# Editing a nanobody against PhnH

The target is the phosphonate C-P lyase system protein PhnH from Holdemania.

Target sequence: MNKEQVYSLHRVYRKVLDAMARPGTIQSLQEESAMIRLDGGCLPAAQCLIQLLLDADTTFCAFSADEALERKISQLTYCPIRPLEKAAYVLVTKSVAAALPSVIEQVSGGTLEDPQLGATLIVECSALKSGGELVLKGPGIQEAVRCQIETRAGWIEARAEKNAEFPLGVDLIFVDPKGQLLCLPRTTQISKEAEAWPM

Starting nanobody, numbered sequentially along the chain: QVQLQESGGGLVQAGGSLRLSCAGSGRTSRLRFTAWFRQAPGKEREFVSSIKRGSNIIVYRDSVKGRFTIARDNAANAVYLQMNSLKPEDTAVYYCAASERFSPFQYWGQGTQVTVSS

The two are predicted to dock like this:
Amino acid sequence: MNKEQVYSLHRVYRKVLDAMARPGTIQSLQEESAMIRLDGGCLPAAQCLIQLLLDADTTFCAFSADEALERKISQLTYCPIRPLEKAAYVLVTKSVAAALPSVIEQVSGGTLEDPQLGATLIVECSALKSGGELVLKGPGIQEAVRCQIETRAGWIEARAEKNAEFPLGVDLIFVDPKGQLLCLPRTTQISKEAEAWPM
Amino acid sequence: QVQLQESGGGLVQAGGSLRLSCAGSGRTSRLRFTAWFRQAPGKEREFVSSIKRGSNIIVYRDSVKGRFTIARDNAANAVYLQMNSLKPEDTAVYYCAASERFSPFQYWGQGTQVTVSS
Repeated sequence: MNKEQVYSLHRVYRKVLDAMARPGTIQSLQEESAMIRLDGGCLPAAQCLIQLLLDADTTFCAFSADEALERKISQLTYCPIRPLEKAAYVLVTKSVAAALPSVIEQVSGGTLEDPQLGATLIVECSALKSGGELVLKGPGIQEAVRCQIETRAGWIEARAEKNAEFPLGVDLIFVDPKGQLLCLPRTTQISKEAEAWPM
Repeated sequence: QVQLQESGGGLVQAGGSLRLSCAGSGRTSRLRFTAWFRQAPGKEREFVSSIKRGSNIIVYRDSVKGRFTIARDNAANAVYLQMNSLKPEDTAVYYCAASERFSPFQYWGQGTQVTVSS
């Protein structure tokens, strides 16, 4: 990895830390995404997270219409592939966005003895800053934060059920085609904003 | 279980240096991320620096970049924070934190006091 790629990963690391500390806020990985060399199959921002988070000392699996993607990631990162219910990191690409609620249901939420075994999901969405407005509350949020995540329906309800008993649950990292990043730790409470639409 | 113990704090004049140490005991082999945080009286705890094990991926808070250096010593099972060119605004209790996963940090030390006098 050359010097410019190393600096890029340091910036990615800081941005993900900031996004987790302040749930619902947007960070941009657009510049860092320009350093990506993995060919196709997932968004450049997801590839930044893969290079940062995956290595030989953790585990993952991936859901994509590209059947070769999971093996390519494992070969690139040396990260072992594990079944969905045991993987530490789970990638859900935009090509299979409709699967996200089912993936959330099946991933590890951890155990009371080891709640840290709950999965971290890297989720590609159609857009951040568009879609139905969500209201967020919880740690890292002074009163409330509003955000928008455009993707297939059902994940909010699935996440709520998965995260129902703290400290169990899963953490979500959303990325979009513009290189935007948004994090929802398991402790973040989500409610939908009612909208008045013409019928 | 994992226990973290900070050491190396103390009183130092502005412009001086201190080296903080974070020693881990227990089931530390799965820890992948170690960070330093600090908290001044009446202020919220703030991030200082973090290091990912097995790589040279490191993050610093902007206000300490170029003055502080984080490093891992695998043989000693320890993470260090070398603090140079200290300023009075660096006065705080410094906490070591560690985790198996990226976030949140699972284990925290009791803290070590750093006081920088003018």

All structures and changes in binding described here come from computation, not measurement.

## CDR2 along the target's helices

What follows from two CDR2 edits, S to G at position 55 and I to T at position 58? Binder S55 has no lasting target contact, and I58 hydrogen-bonds through its backbone to target H10.

The pair is predicted to stabilize the complex, and this design becomes the incumbent, the best so far and the base for further edits. Binder T58 keeps the backbone bond, adds another to target H10 and packs against it, while binder K52 gains contacts with target L52. G55 makes no steady contact. Threonine's hydroxyl plausibly suits the histidine, but neither edit is tested alone.

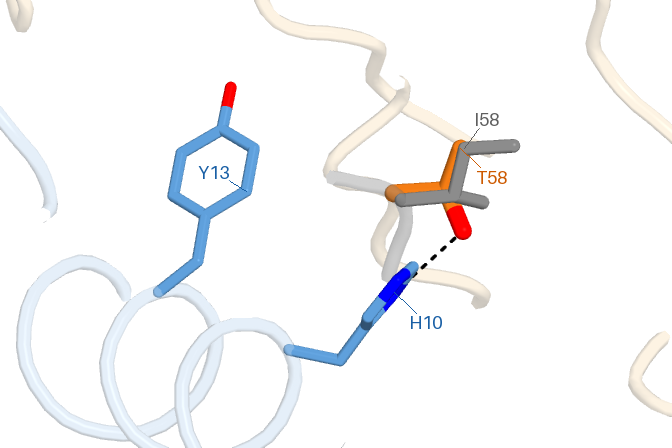
I to T at binder position 58 near target H10 and Y13, with the old side chain gray, the new one orange and target residues blue. The close-ups each come from a single predicted structure, whose polar contacts are dashed; the text goes by what most predictions agree on, which may be fewer bonds.

How does K to T at position 52 fare? This CDR2 lysine forms a salt bridge with target D55, packs against target L52 and hydrogen-bonds to its backbone.

Affinity is expected to fall sharply, and no reliable binding pose emerges. Short, uncharged threonine probably cannot replace the lysine's reach or charge.

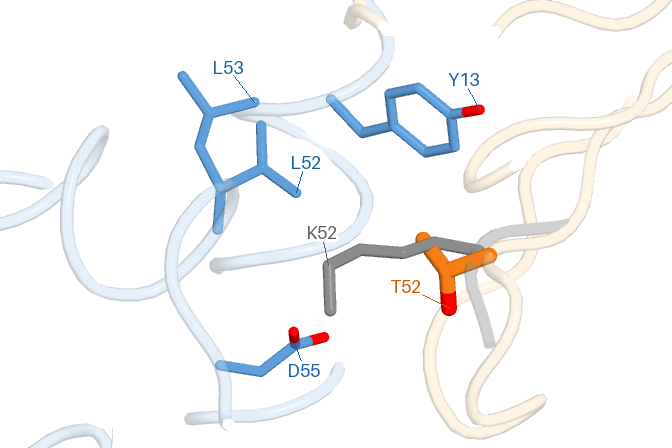
K to T at binder position 52, with target Y13, L52, L53 and D55.

What does V to I at position 59 do? The CDR2 valine rests against target Y13, R14 and L17.

This design is inferior by the score. Isoleucine keeps those contacts and adds target H10, and binder R101 gains a bond to the backbone of target A88. However, binder T58 loses a hydrogen bond to H10, suggesting that the extra carbon disturbs its neighbor.

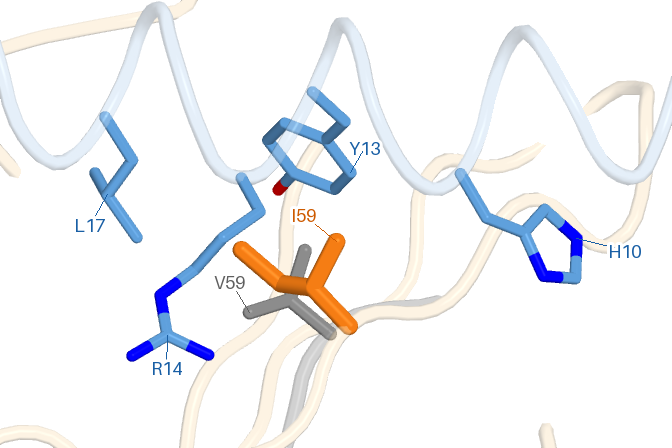
V to I at binder position 59, with target H10, Y13, R14 and L17.

## CDR3 and CDR2 at the target's loops

What is the effect of R to K at position 101? This CDR3 arginine packs against target A88 and L117 and hydrogen-bonds to the backbones of target Q116, L117 and G118.

The edit is expected to enhance affinity and joins the incumbent. Lysine hydrogen-bonds to target T120 and the backbones of target A88 and G118. Its compact charged tip may fit among these oxygens better than arginine's broad, flat one.

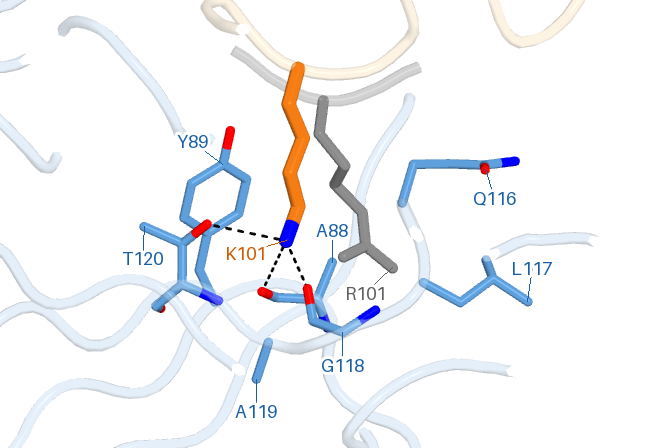
R to K at binder position 101, with target A88, Y89 and Q116 through T120.

What if T to N at position 58 accompanies V to I at position 59? Binder T58 hydrogen-bonds to and packs against target H10, while V59 touches target Y13, R14 and L17.

Together they are predicted to destabilize the complex. Asparagine retains only the backbone bond to H10, and isoleucine gains H10 but loses L17. Since the isoleucine already ranks lower alone, the asparagine's share is uncertain.

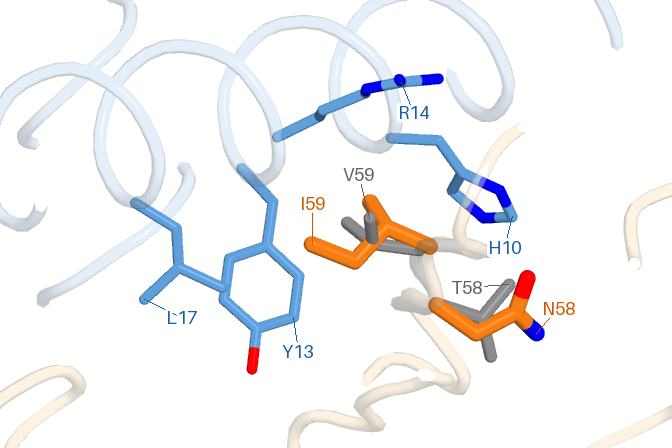
T to N at binder position 58 and V to I at 59, with target H10, Y13, R14 and L17.

How does the complex respond to R to P at position 53? This CDR2 arginine makes a salt bridge with target D57.

The design is far inferior by the score and has no dependable pose. Proline removes the charge, but it also restricts the backbone and lacks an amide hydrogen, so it may distort the loop.

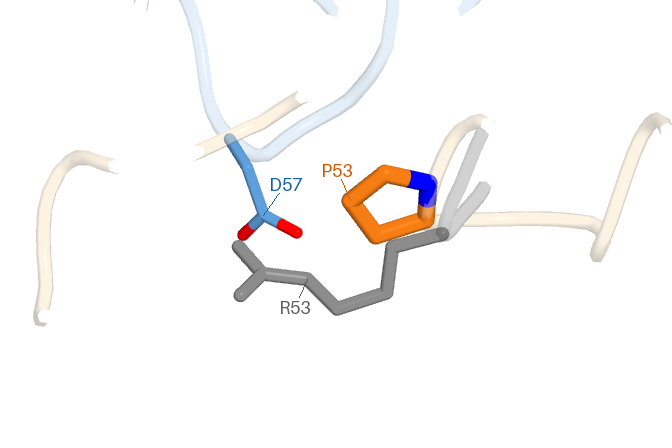
R to P at binder position 53, with target D57.

What comes of G to R at position 54? The CDR2 glycine makes no sustained contact with the target.

The edit is predicted to stabilize the complex and is carried forward. Arginine packs against target D55 and D57 and forms a salt bridge with D57, although binder T58 stops packing against target H10. Added positive charge likely complements this acidic loop.

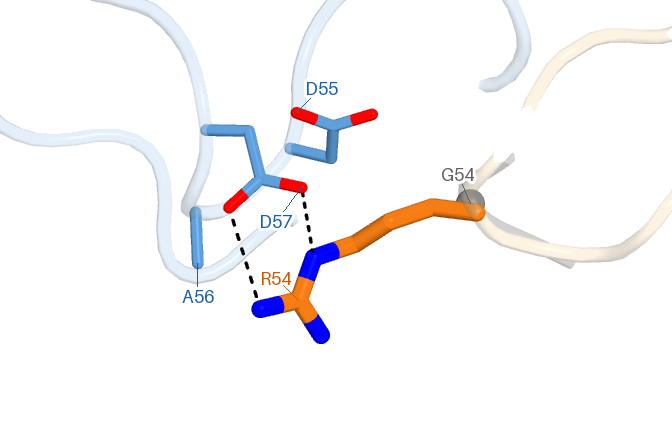
G to R at binder position 54, with target D55, A56 and D57.

What happens with R to K at position 54 plus K to P at position 101? Binder R54 lies against target D55 and D57. K101 hydrogen-bonds to target A88, G118 and T120, and now packs against A88 and Y89.

A large loss of affinity is expected, with no trustworthy pose. Proline cannot supply lysine's hydrogen bonds and may bend CDR3, whereas position 54 keeps its charge. That makes proline the likelier cause, though the edits are not separated.

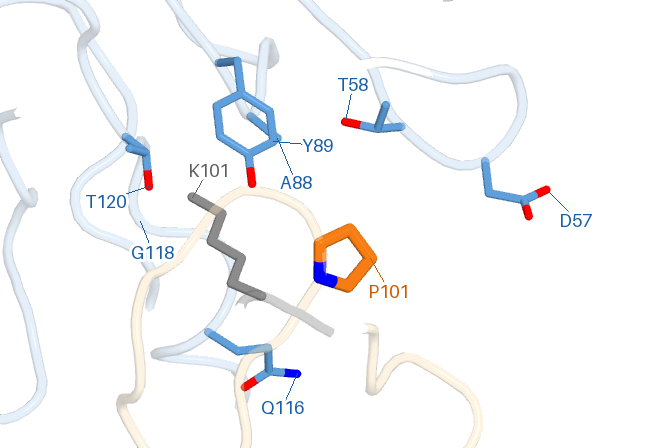
K to P at binder position 101, with target D57, T58, A88, Y89, Q116, G118 and T120.

Where does R to Y at position 53 leave the design? The arginine still pairs with target D57.

Predicted affinity is about the same, and the incumbent stays. Tyrosine finds no steady contact, while binder R32 in CDR1 leaves target L53, D55 and T58 to pair with D57. Binder K52 and I57 add packing against target Y13 and L52, respectively. The salt bridge from position 53 thus seems dispensable, at least with R54 present, which points to backbone shape as proline's problem.

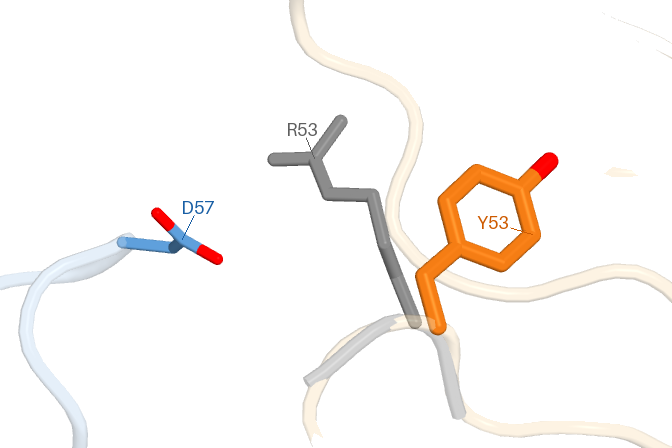
R to Y at binder position 53, with target D57.

## The nonpolar face of the helices

What results from I to T at position 57 with F to W at position 102? Binder I57 in CDR2 covers target L9, H10 and Y13. F102 in CDR3 sits among target V16, L17, M20, L53 and I173.

The pair is predicted to destabilize the complex severely, leaving no credible pose. Threonine offers less nonpolar surface, and tryptophan may overfill its pocket. Either could be responsible.

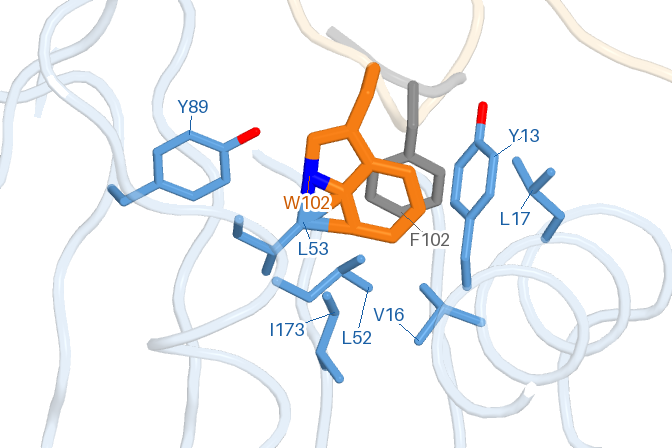
F to W at binder position 102, with target Y13, V16, L17, L52, L53, Y89 and I173.

How do I to L at position 57 and Q to A at position 106 compare with the incumbent? Binder I57 touches target L9, H10 and Y13, and Q106 in CDR3 touches target Q116.

They are expected to reduce affinity. Both new residues keep the same partners, but contacts shift elsewhere. Binder S50, K52 and R54 each lose one, while R32, K52 and S99 each gain one. These changes offer no clear explanation and implicate neither edit alone.

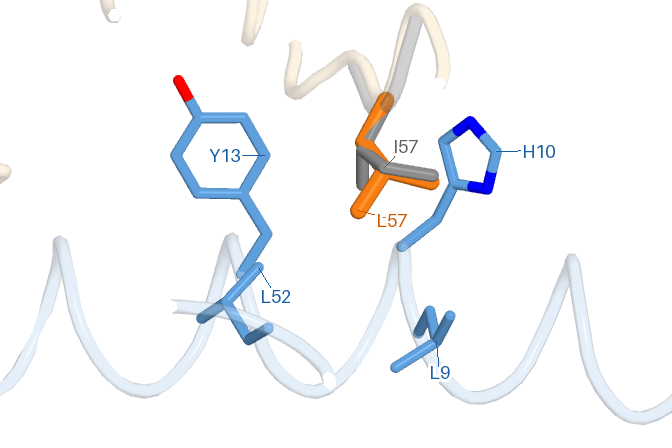
I to L at binder position 57, with target L9, H10, Y13 and L52.

## Position 50 and target Y13

What does S to K at position 50 bring? This CDR2 serine hydrogen-bonds to target Y13 and packs against it.

By the score, the design is far inferior. Lysine loses Y13 and touches target L17 instead, and binder R32 trades its contacts with target L53, D55 and T58 for a bond to the D57 backbone. A long, charged side chain probably fits poorly in this largely nonpolar spot.

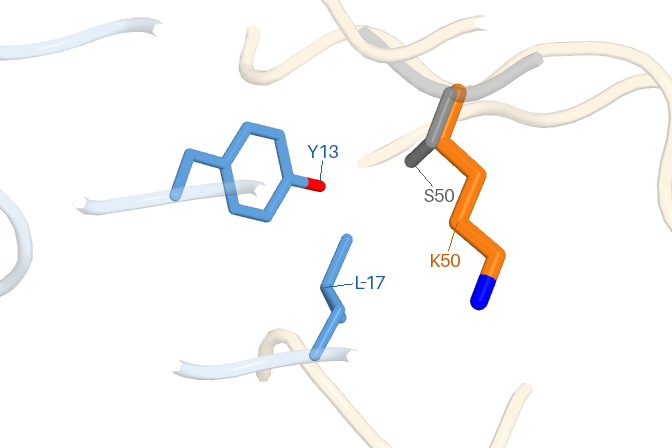
S to K at binder position 50, with target Y13 and L17.

And S to V at position 50, replacing the same serine beside target Y13?

The edit is predicted to destabilize the complex, though less than lysine. Valine still packs against Y13 but cannot hydrogen-bond to it, suggesting that the serine's hydroxyl matters.

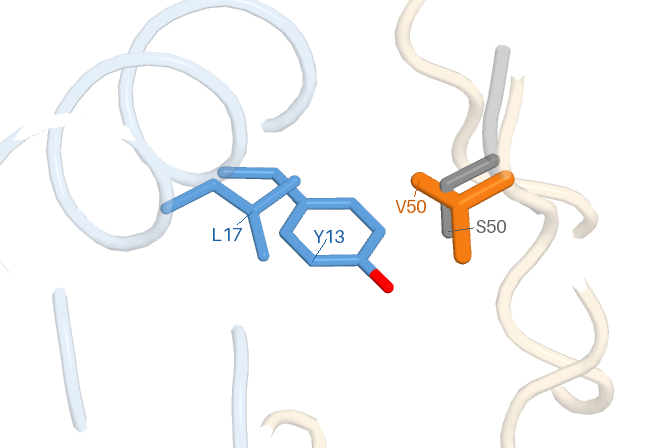
S to V at binder position 50, with target Y13 and L17.

What about S to Y at position 50, again replacing the hydrogen-bond partner of target Y13?

Expected affinity drops steeply, and no convincing pose is found. Tyrosine has a hydroxyl, but carries it on a bulky ring. The three substitutions together suggest a site that needs both small size and a hydrogen bond.

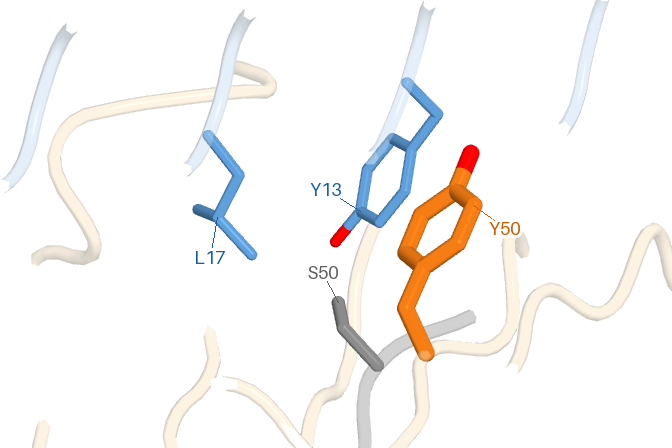
S to Y at binder position 50, with target Y13 and L17.

## Around the CDR3 and CDR2 turns

How does F to L at position 102 turn out? The phenylalanine contacts target V16, L17, M20, L53 and I173.

This design is superior by the score and becomes the incumbent. Leucine keeps V16, L17 and L53, gives up M20 and I173, and adds target Y13. Binder R32 gains a hydrogen bond to target Y89, while binder S103 leaves M20. A smaller nonpolar side chain may let CDR3 settle more comfortably.

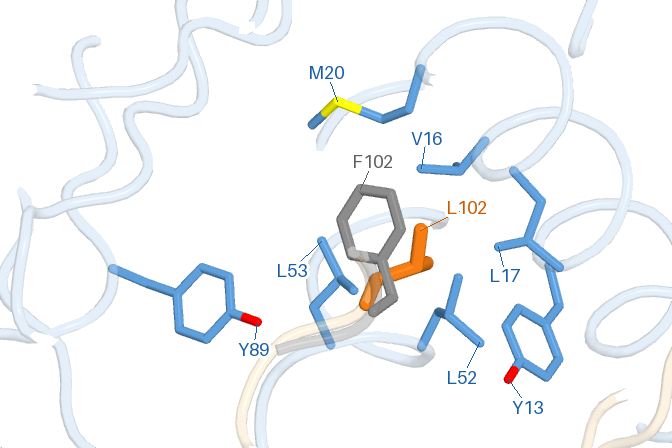
F to L at binder position 102, with target Y13, V16, L17, M20, L52, L53 and Y89.

What is predicted for P to R at position 104? This CDR3 proline has no persistent target contact.

The edit is expected to reduce affinity. Arginine only grazes target T187, and binder K101 loses its bond to target T120. Gains elsewhere, including a salt bridge from binder R30 to target D114, evidently do not compensate. The proline may help hold CDR3 in shape.

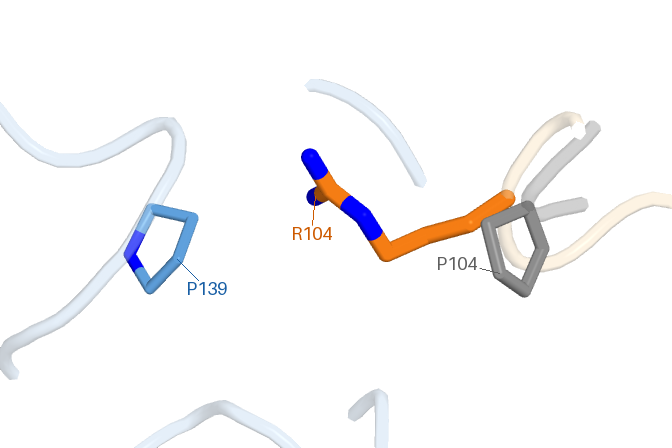
P to R at binder position 104, with target P139.

What does N to G at position 56 change? The CDR2 asparagine only brushes target H10.

Predicted stability is essentially unchanged, so the incumbent stays. Glycine brushes H10 too, and binder R54 adds a contact with target A56. The asparagine side chain appears to contribute little.

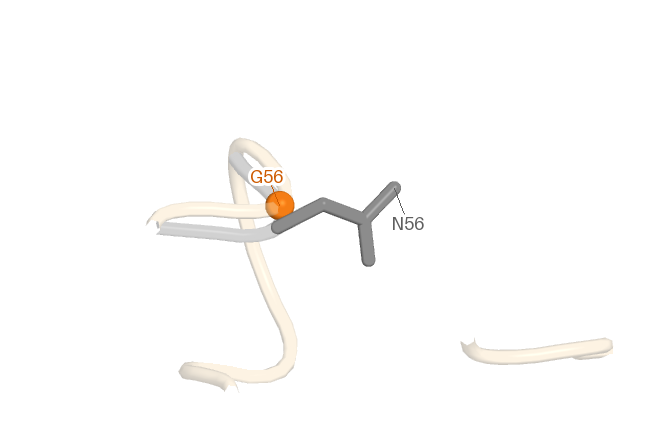
N to G at binder position 56, with no target residue close enough to draw.

## What the target wants

The best design carries G to R at position 54, S to G at 55, I to T at 58, R to K at 101 and F to L at 102. It is far superior to the start by the score, and its interface is predicted with confidence.

Its sequence: QVQLQESGGGLVQAGGSLRLSCAGSGRTSRLRFTAWFRQAPGKEREFVSSIKRRGNITVYRDSVKGRFTIARDNAANAVYLQMNSLKPEDTAVYYCAASEKLSPFQYWGQGTQVTVSS

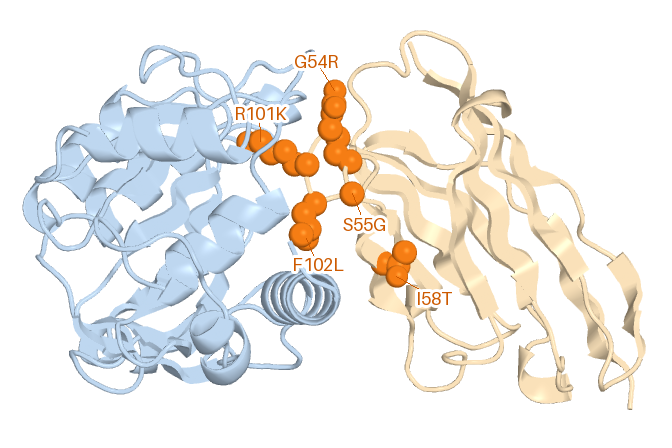
The whole final complex, with the target pale blue, the binder pale orange and side chains that differ from the start as orange spheres.

Against the helix bearing target Y13 and L17, the predictions favor modest nonpolar side chains: binder I57, V59 and L102, with the unedited F33 and F47 alongside. Small hydroxyl-bearing residues supply hydrogen bonds, binder S50 to target Y13 and binder T58 to target H10.

At the acidic loop holding target D55 and D57, they favor long, positive side chains, notably binder K52 and R54, with the unedited R32 also engaged. Lysine is preferred at binder position 101, where it reaches target A88, G118 and T120. Binder positions 53 and 56 tolerate tyrosine and glycine, respectively.

The predictions argue against bulk or loss of the hydroxyl at binder position 50, a short neutral residue at 52, proline at 53, isoleucine at 59 and arginine in place of P104. Proline at 101 and tryptophan at 102 are also suspect, though each is tested only alongside another edit.